# Interface replacements in an antibody Fv against a lactococcal sigma factor

The starting design is an antibody Fv that sits across the helices of a sigma factor from Lactococcus lactis subsp. cremoris, possibly represented by just one domain. All structures and binding effects here are computed estimates, not measurements.

Target sequence: MVNLKEYENKVNDYAIEITKYLISRGSQLIDAEDAVQDTLVKILSLDIFIEPDKLRAFMYRTSIRTYINSYNRSKHYQKIIANCKMKLATLRE

Starting design: VH: EVKLEESGGGLVQPGGSMKLSCVASGFTDGFYFANWVRQSPEKGLDWVAEIMNKPAGGVTHYAESVKGRFTISRDDSKNSVYLQMNNLRPEDTGIYYCTPDDFVIIYWGQGTLVTVSA VL: DVVMTQTPLSLPVSLGDQASISCRSSQSLLNADGYSYLHWFLQKPGQSPKLLIYKASERESGVPERFSGSGSGTDFTLKISRVEAEDLGVYFCSQNLFTPLTFGGGTKLEIK

Here is the predicted structure of the unmutated complex.
């Protein structure tokens, strides 16, 4: 039987850890928090259950993917705008 | 261009040991996850183990069929992943692929053949 | 573990035919970023798997436009609009949302 309070504590601890990891890799705080928050919502909404020993790997994998894919969508959109002679949001770079 | 080269396979008797290596290049920031996946005619593609990068805690997971016998490891300074296989069994026979990913795309090497036979 | 069920197991075709391959997962592969982490690979005899489609519908660089992927969540389809000889081999789907990585059983695309 999984201890739900201990499970929730691990989720929260990993969320903080992953946010710091993304910032150390150059992420803005708001973008890191957004990516991690999306992962938290998925886990805590009861749509999926992740075995406790696999939780850290799942949260890293999904949060980083969410961050990378948001970044890539933004860069793709900026390329389209640049082709229409608009400034790229490469302001983050 | 991402390139992967597995090595270390060969013929071994049941109960023996073997260490596989995988060298990866073309990852700008390294790779986050690495896996060993094996392929045999009888079982198809069969996941063996995963390891996370060091900043993510270096956490490992193993298929139940190999737990306690196999150890996955990595050396990020060499962009390398390893699989130490002990107490090998005939059912471990197959082509072993190193499959690192950058969270989005799974990459495959050419594989290294492991044959466990008397 | 997420079970990946792939159909058909064998798909005989004539060159120029359309081919369609199904993959179903026992759990949703939809991530919060809106992508489903389902990938399609082609393995030719004596070769390692080669990526065709990632995240259900994104075509890998160098893959011809006759390959298309669709689906979300649990149900996914790979289509080949006009099969060519170089397309023959074994196709399989894989998910990398959950540990462990899991794979479909494969679909052998072969000449009728």
């Amino acid at each position: 039987m999984v201890n739900l309070k201990e499970y929730e504590n691990k989720v929260n601890d990993y969320a903080i850890e992953i946010t710091k990891y993304l910032i150390s890799r150059g992420s803005q705080l708001i973008d890191a928090e957004d990516a991690v928050q999306d992962t938290l919502v998925k886990i805590l909404s009861l749509d999926i259950f992740i075995e406790p020993d696999k939780l850290r790997a799942f949260m890293y994998r999904t949060s980083i993917r969410t961050y990378i894919n948001s970044y890539n969508r933004s860069k793709h959109y900026q390329k389209i705008i640049a082709n229409c002679k608009m400034k790229l949001a490469t302001l983050r770079e | 261009e991402v390139k992967l080269e597995e090595s270390g396979g060969g013929l071994v008797q049941p109960g023996g040991s073997m260490k596989l290596s995988c060298v990866a290049s073309g990852f700008t920031d390294g790779f986050y996850f690495a896996n060993w996946v094996r392929q045999s005619p009888e079982k198809g593609l069969d996941w063996v183990a995963e390891i996370m990068n060091k900043p993510a805690g270096g956490v490992t997971h193993y298929a139940e069929s190999v737990k306690g016998r196999f150890t996955i490891s990595r050396d990020d300074s060499k962009n390398s992943v390893y699989l130490q296989m002990n107490n090998l069994r005939p059912e471990d026979t197959g082509i072993y692929y190193c499959t690192p990913d950058d969270f989005v795309i799974i990459y495959w090497g050419q594989g290294t053949l492991v044959t466990v036979s008397a | 573990d997420v079970v990946m069920t792939q159909t058909p197991l064998s798909l005989p075709v004539s060159l120029g035919d359309q081919a369609s391959i199904s993959c179903r997962s026992s759990q949703s592969l939809l991530n919060a970023d809106g992508y489903s982490y389902l990938h399609w690979f082609l393995q030719k005899p004596g070769q390692s798997p080669k990526l065709l489609i990632y995240k259900a519908s994104e075509r890998e660089s160098g893959v011809p436009e006759r390959f298309s992927g669709s689906g979300s969540g649990t149900d996914f389809t790979l289509k080949i609009s006009r099969v060519e000889a170089e397309d023959l081999g074994v196709y399989f789907c894989s998910q990398n949302l959950f540990t462990p990585l899991t794979f479909g059983g494969g679909t052998k695309l072969e000449i009728k």

Numbering is sequential along each chain; H: and L: mark the binder's heavy and light chains, and target residues have no prefix. H:Glu50 and H:Asp101 form salt bridges with Arg61, while H:Phe103 and L:Asn96 hydrogen-bond to Arg65. L:Phe98 rests on hydrophobic Ile48, Ile50 and Phe58, and CDR-L1 reaches Lys42, Thr66 and Asn69.

## H:G57T, L:L97P and L:F98L

With H:G57T, L:L97P and L:F98L, predicted affinity falls below the starting design's. H:Gly57 originally grazes Arg56, and both light-chain residues cover Phe58. The variant cannot be placed reliably, but proline may distort CDR-L3 while the smaller leucine covers less hydrophobic surface.

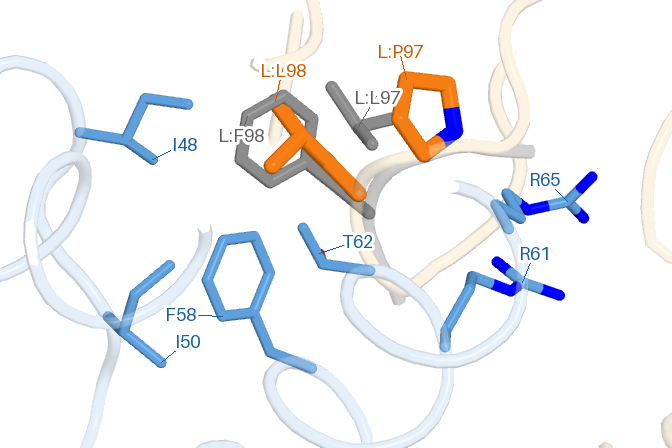
L:F98L and L:L97P near Ile48, Ile50 and Phe58, with old side chains gray, new ones orange and target residues blue. Throughout, dashed lines are the polar contacts of just the one model drawn; a bond that most other predictions lack is treated as absent in the text.

## L:Y37Q, L:F98E and L:T99S

In modelled binding, L:Y37Q, L:F98E and L:T99S make the binder inferior to the running best. The original residues meet Arg65 and Asn69, the hydrophobic patch, and Lys54, respectively. No dependable pose emerges; burying glutamate against the patch would plausibly be costly.

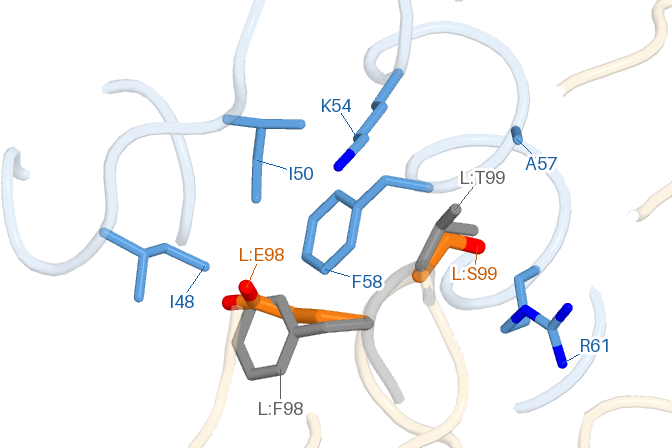
L:F98E and L:T99S overlaid on the earlier pose, near Ile48, Lys54 and Phe58.

## H:E50V and L:Y37L

According to the prediction, H:E50V and L:Y37L make the binder worse at holding the target. Its placement is uncertain, but these nonpolar side chains can reproduce neither the H:Glu50 salt bridge to Arg61 nor the L:Tyr37 hydrogen bond to Asn69.

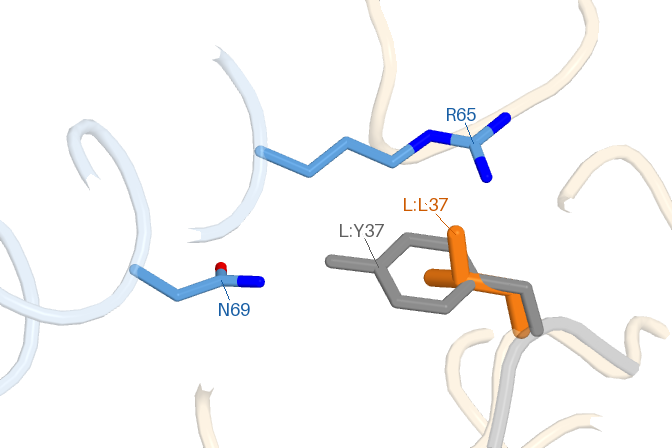
L:Y37L overlaid on the earlier pose, beside Arg65 and Asn69.

## H:Y32S, L:D33Q and L:T99R

H:Y32S, L:D33Q and L:T99R lower the computed affinity. Beforehand, H:Tyr32 brushes Tyr21, L:Asp33 hydrogen-bonds to Asn69, and L:Thr99 lies against Lys54. The new contacts are unresolved, though removing an acid and adding arginine may suit this basic surface poorly.

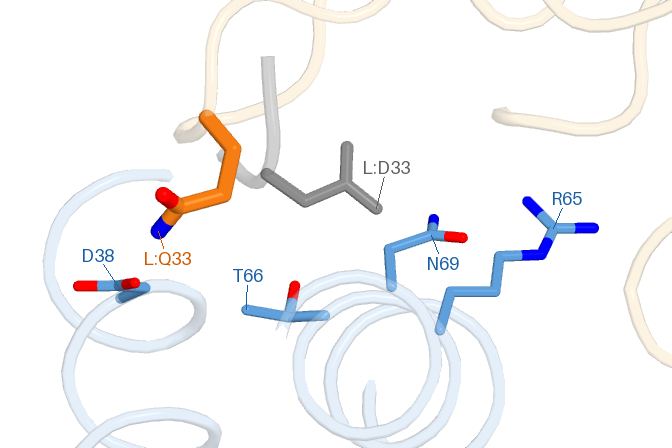
L:D33Q overlaid on the earlier pose, near Thr66 and Asn69.

## H:F103Y, H:V104I and L:D33E

For binding the target, H:F103Y, H:V104I and L:D33E are predicted to give a superior design, which becomes the running best. H:Tyr103 keeps the phenylalanine's contacts and adds packing against Arg65 and Ile68. H:Ile104 also reaches Ile68, where valine had no stable contact. L:Glu33 trades a backbone hydrogen bond with Arg73 for a hydrogen bond with Thr66.

Broader coverage of this helix may outweigh the lost salt bridges from H:Asp101 and L:Asp1, although no single replacement can take the credit.

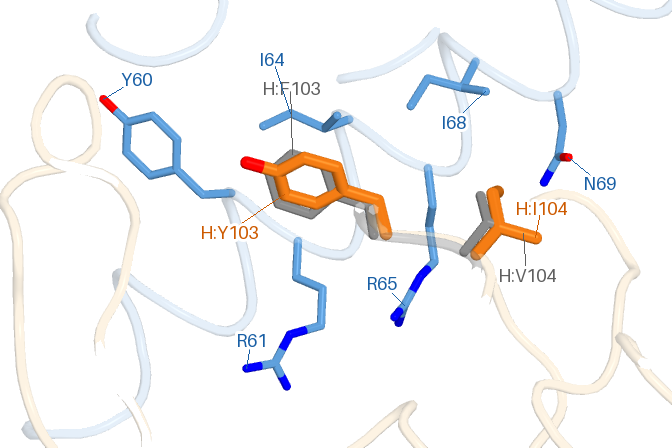
H:F103Y and H:V104I beside Ile64, Arg65 and Ile68.

## L:Q27V, L:L30I and L:N31G

The prediction has L:Q27V, L:L30I and L:N31G improving the hold on the target, and all are carried forward. L:Val27 gains a nonpolar contact with Ile48, and L:Ile30 turns a glancing approach to Lys42 into a backbone hydrogen bond. L:Gly31 gives up the asparagine's contacts with Arg65 and Thr66. Glycine may let the loop settle differently, consistent with L:Ala32 now meeting Lys42; L:Phe98 also extends to Leu46.

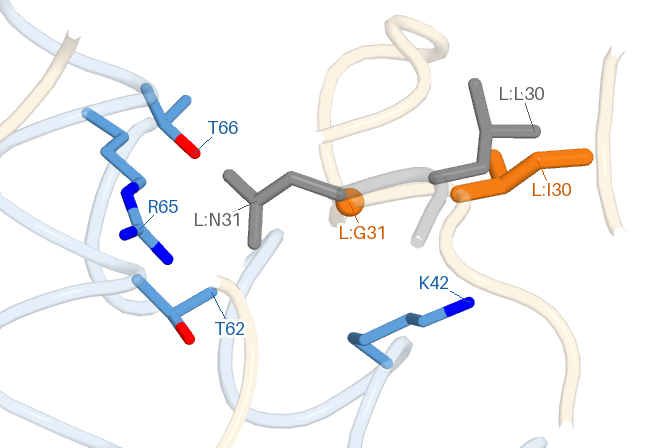
L:N31G and L:L30I near Lys42, Arg65 and Thr66.

## H:F33Y and L:P100L

With H:F33Y and L:P100L, predicted affinity stays about level, and neither is kept. Either ring lies against Arg61, and L:Leu100 contacts Lys54 more fully than proline does, without evident benefit.

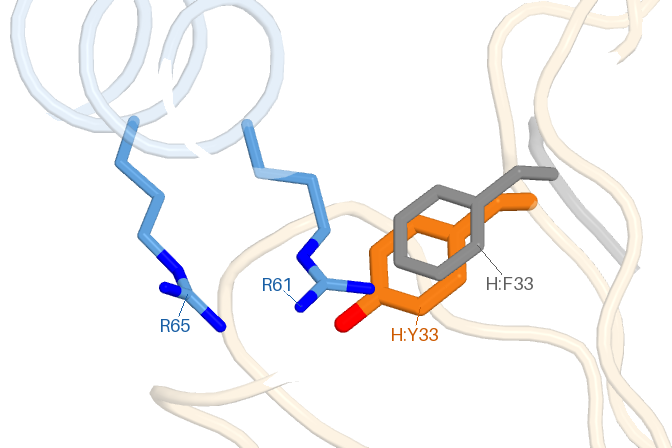
H:F33Y beside Arg61 and Arg65.

## H:A56M and H:I106E

In modelled binding, H:A56M and H:I106E make the binder far superior, and both enter the running best. H:Ala56 touches Tyr60 and bonds to Arg56 through its backbone; methionine loses that bond but spans Tyr21, Tyr60 and Ile64. Its long, flexible, nonpolar chain seems well suited to this surface, and H:Tyr32 now joins it on Ile64. Neither H:Ile106 nor H:Glu106 touches the target consistently, so methionine is the likelier cause, though it is not tested alone.

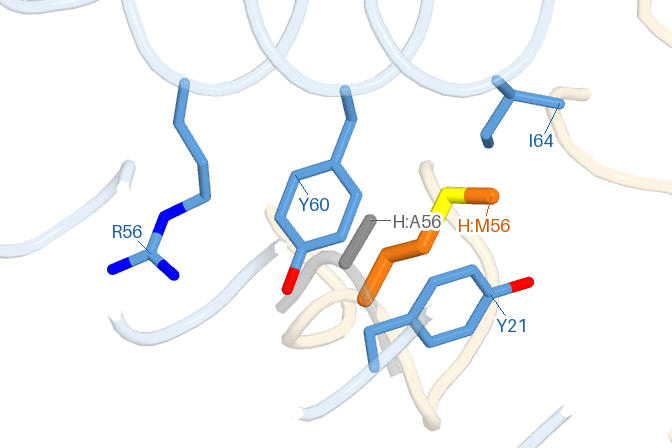
H:A56M among Tyr21, Arg56, Tyr60 and Ile64.

## H:Y103N, L:Y35L and L:L97N

According to the prediction, H:Y103N, L:Y35L and L:L97N leave the binder far worse at holding the target. The packing of H:Tyr103 along Ile64, Arg65 and Ile68, the L:Tyr35 hydrogen bond to Asn69, and the L:Leu97 contact with Phe58 all give way to marginal touches. The smaller side chains probably leave these surfaces poorly covered.

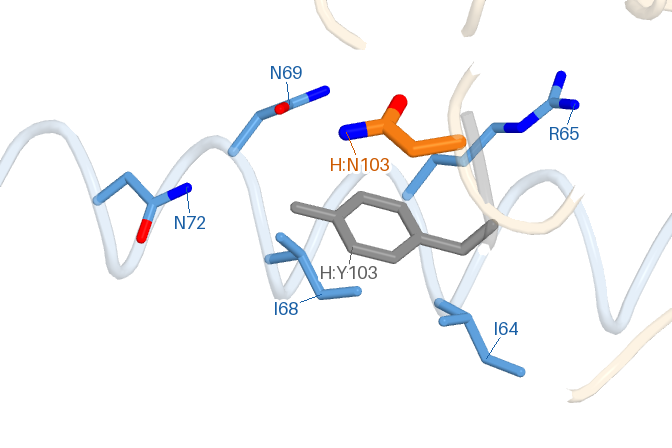
H:Y103N near Ile64, Arg65 and Ile68.

## L:I30L, L:N96I and L:L101Q

L:I30L, L:N96I and L:L101Q send computed affinity sharply down. L:Leu30 preserves the backbone bond to Lys42, and neither L:Leu101 nor L:Gln101 steadily engages the target. L:Ile96 keeps its backbone bond to Arg65 but substitutes packing for the side-chain hydrogen bond, probably a poor exchange beside a charged group.

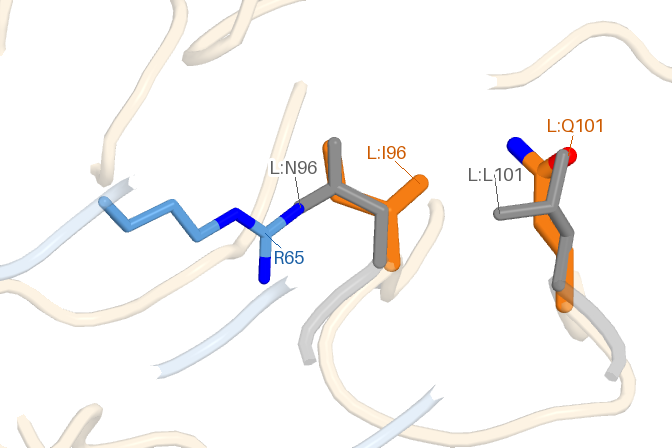
L:N96I and L:L101Q with Arg65, the old binder overlaid on the new pose.

## H:M56A, H:Y103F and L:I30L

For binding the target, the reversions H:M56A, H:Y103F and L:I30L are predicted to be far inferior to the running best. Alanine retains Tyr60 but releases Tyr21 and Ile64, while phenylalanine no longer packs against Arg65. The Lys42 bond survives, which points toward lost heavy-chain packing as an explanation.

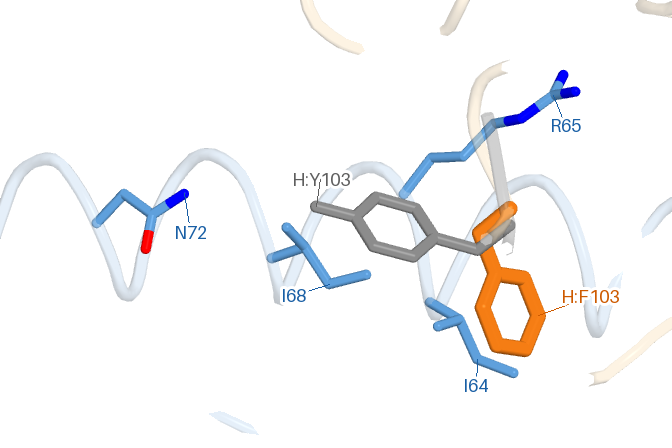
H:Y103F beside Ile64, Arg65 and Ile68.

## L:I30L and L:N96I

The prediction has L:I30L and L:N96I greatly weakening the hold on the target. Without a trustworthy pose, the fate of their bonds to Lys42 and Arg65 is unknown. The pair is evidently unfavorable even without L:L101Q.

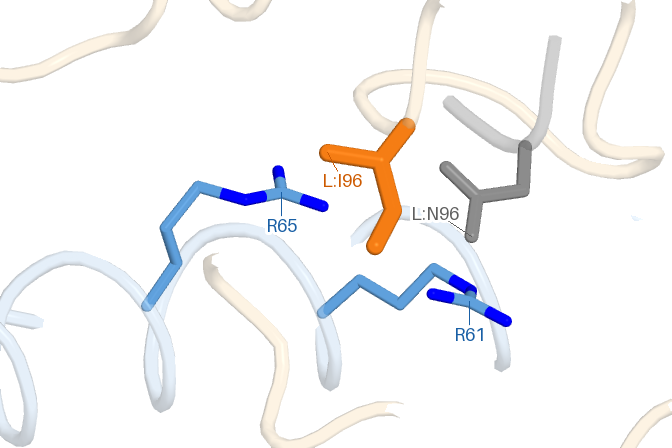
L:N96I near Arg61 and Arg65.

## H:E50W, L:I30E and L:N96E

With H:E50W, L:I30E and L:N96E, predicted affinity drops steeply. The original residues bond to Arg61, Lys42 and Arg65, respectively, and the new arrangement is uncertain. Tryptophan removes a charge partner for Arg61 and may crowd the interface, which the added glutamates apparently cannot offset.

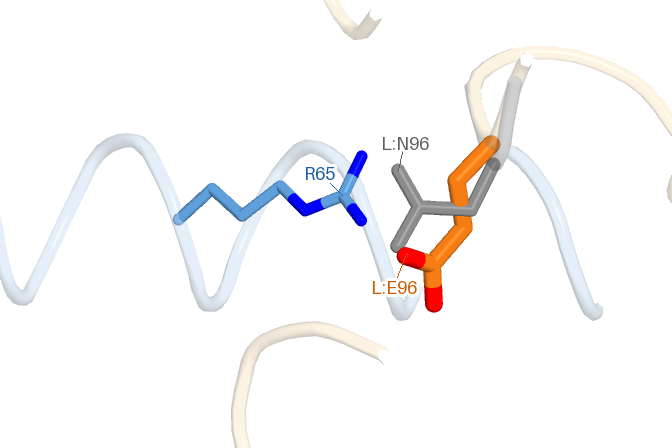
L:N96E overlaid on the earlier pose, beside Arg65.

## H:M56A, L:V27Q and L:G31N

In modelled binding, H:M56A, L:V27Q and L:G31N make the binder far inferior to the running best. L:Gln27 still meets Ile48, and L:Asn31 gains hydrogen bonding to Thr62, but alanine again abandons Tyr21 and Ile64. This supports a role for methionine, since the added polar contacts fail to compensate.

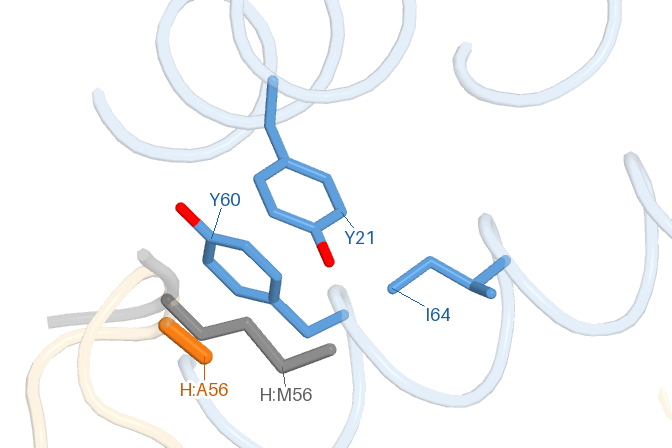
H:M56A among Tyr21, Tyr60 and Ile64.

## H:F33W, H:P55I and L:Y35F

According to the prediction, H:F33W, H:P55I and L:Y35F make the binder much worse at holding the target. H:Trp33 keeps Arg61 but loses Ala57, and the H:Glu50 salt bridge disappears, perhaps displaced by the larger ring. H:Ile55 still meets Tyr21, whereas L:Phe35, lacking a hydroxyl, touches Asn69 without hydrogen-bonding to it.

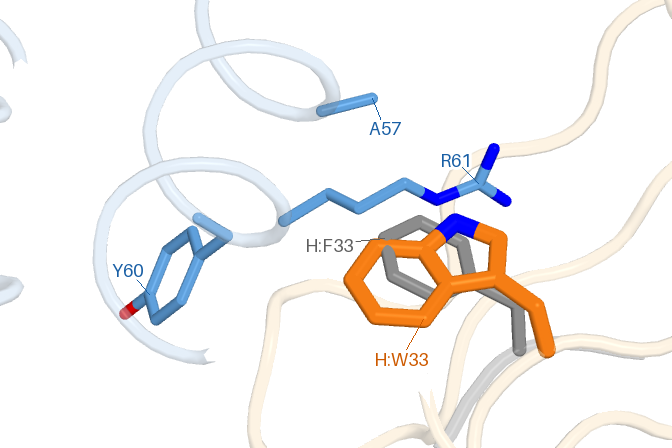
H:F33W beside Ala57, Tyr60 and Arg61.

## H:I105L and L:N96I

H:I105L and L:N96I cause a large fall in computed affinity. Neither H:Ile105 nor H:Leu105 has a stable target contact, while L:Ile96 again forfeits the side-chain bond to Arg65. The recurrence implicates L:N96I, although H:Met56 also loses Ile64 here.

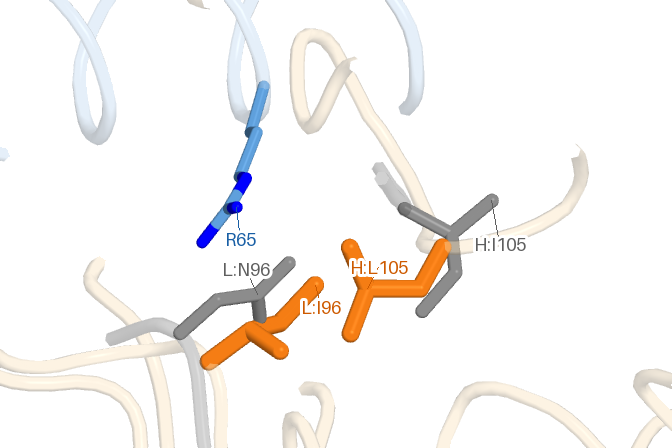
L:N96I and H:I105L shown with Arg65.

## H:P55A, L:V27Q and L:I30L

For binding the target, H:P55A, L:V27Q and L:I30L are expected to be inferior to the running best. They keep their respective partners, Tyr21, Ile48 and Lys42, so direct contacts do not explain the result. Indirect effects may contribute: L:Phe98 leaves Ile48, and L:Tyr35 loses its hydrogen bond to Asn69.

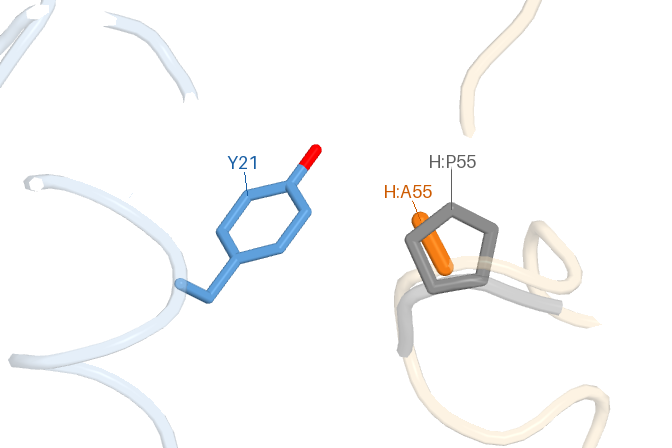
H:P55A beside Tyr21.

## H:F33D, H:Y103T and L:E33T

The prediction has H:F33D, H:Y103T and L:E33T holding the target far less well. They remove the rings covering Ala57, Arg61, Ile64, Arg65 and Ile68, and shorten the side chain at Asn69. No reliable placement is found, but lost aromatic packing is a plausible cause.

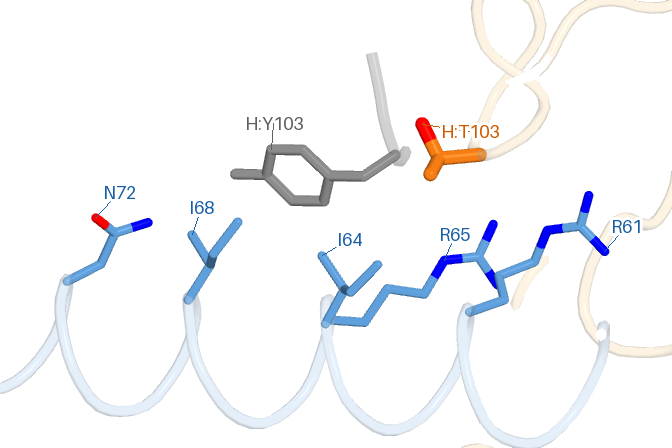
H:Y103T overlaid on the earlier pose, near Ile64, Arg65 and Ile68.

## The resulting design and the target's preferences

The best design overall carries H:A56M, H:F103Y, H:V104I, H:I106E, L:Q27V, L:L30I, L:N31G and L:D33E. Its interface is confidently modelled, and its predicted binding is far better than the starting design's.

Final design: VH: EVKLEESGGGLVQPGGSMKLSCVASGFTDGFYFANWVRQSPEKGLDWVAEIMNKPMGGVTHYAESVKGRFTISRDDSKNSVYLQMNNLRPEDTGIYYCTPDDYIIEYWGQGTLVTVSA VL: DVVMTQTPLSLPVSLGDQASISCRSSVSLIGAEGYSYLHWFLQKPGQSPKLLIYKASERESGVPERFSGSGSGTDFTLKISRVEAEDLGVYFCSQNLFTPLTFGGGTKLEIK

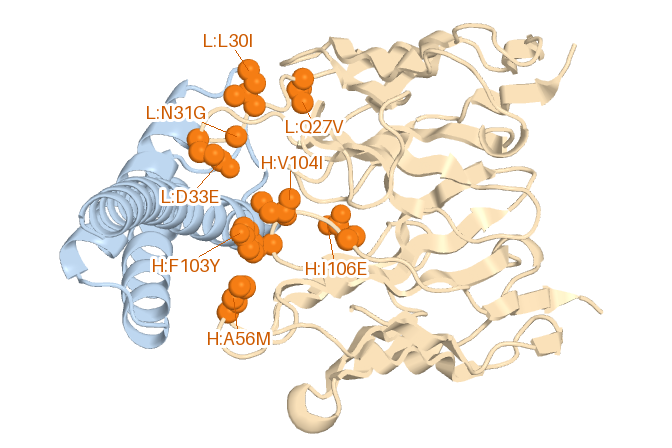
The final complex, with the target pale blue, the binder pale orange and side chains that differ from the start as orange spheres.

The predictions favor broad nonpolar coverage around a polar center. On the heavy chain, this means a long hydrophobic residue, H:Met56, across Tyr21, Tyr60 and Ile64, and an aromatic one, H:Tyr103, along Ile64, Arg65 and Ile68. On the light chain, L:Val27, L:Leu97 and L:Phe98 together cover Leu46, Ile48, Ile50 and Phe58, with L:Ile30 and L:Gly31 near Lys42.

At the center, the favored partners for Arg61 are acidic H:Glu50 and a ring the size of H:Phe33. Arg65 is suited by the amide of L:Asn96, and Asn69 by hydrogen-bonding L:Tyr35.

The predictions disfavor shrinking the main packing residues, putting charge on the Phe58 patch, making the polar partners hydrophobic, or placing tryptophan beside Arg61. Because every variant combines replacements, each of these positional preferences remains an inference.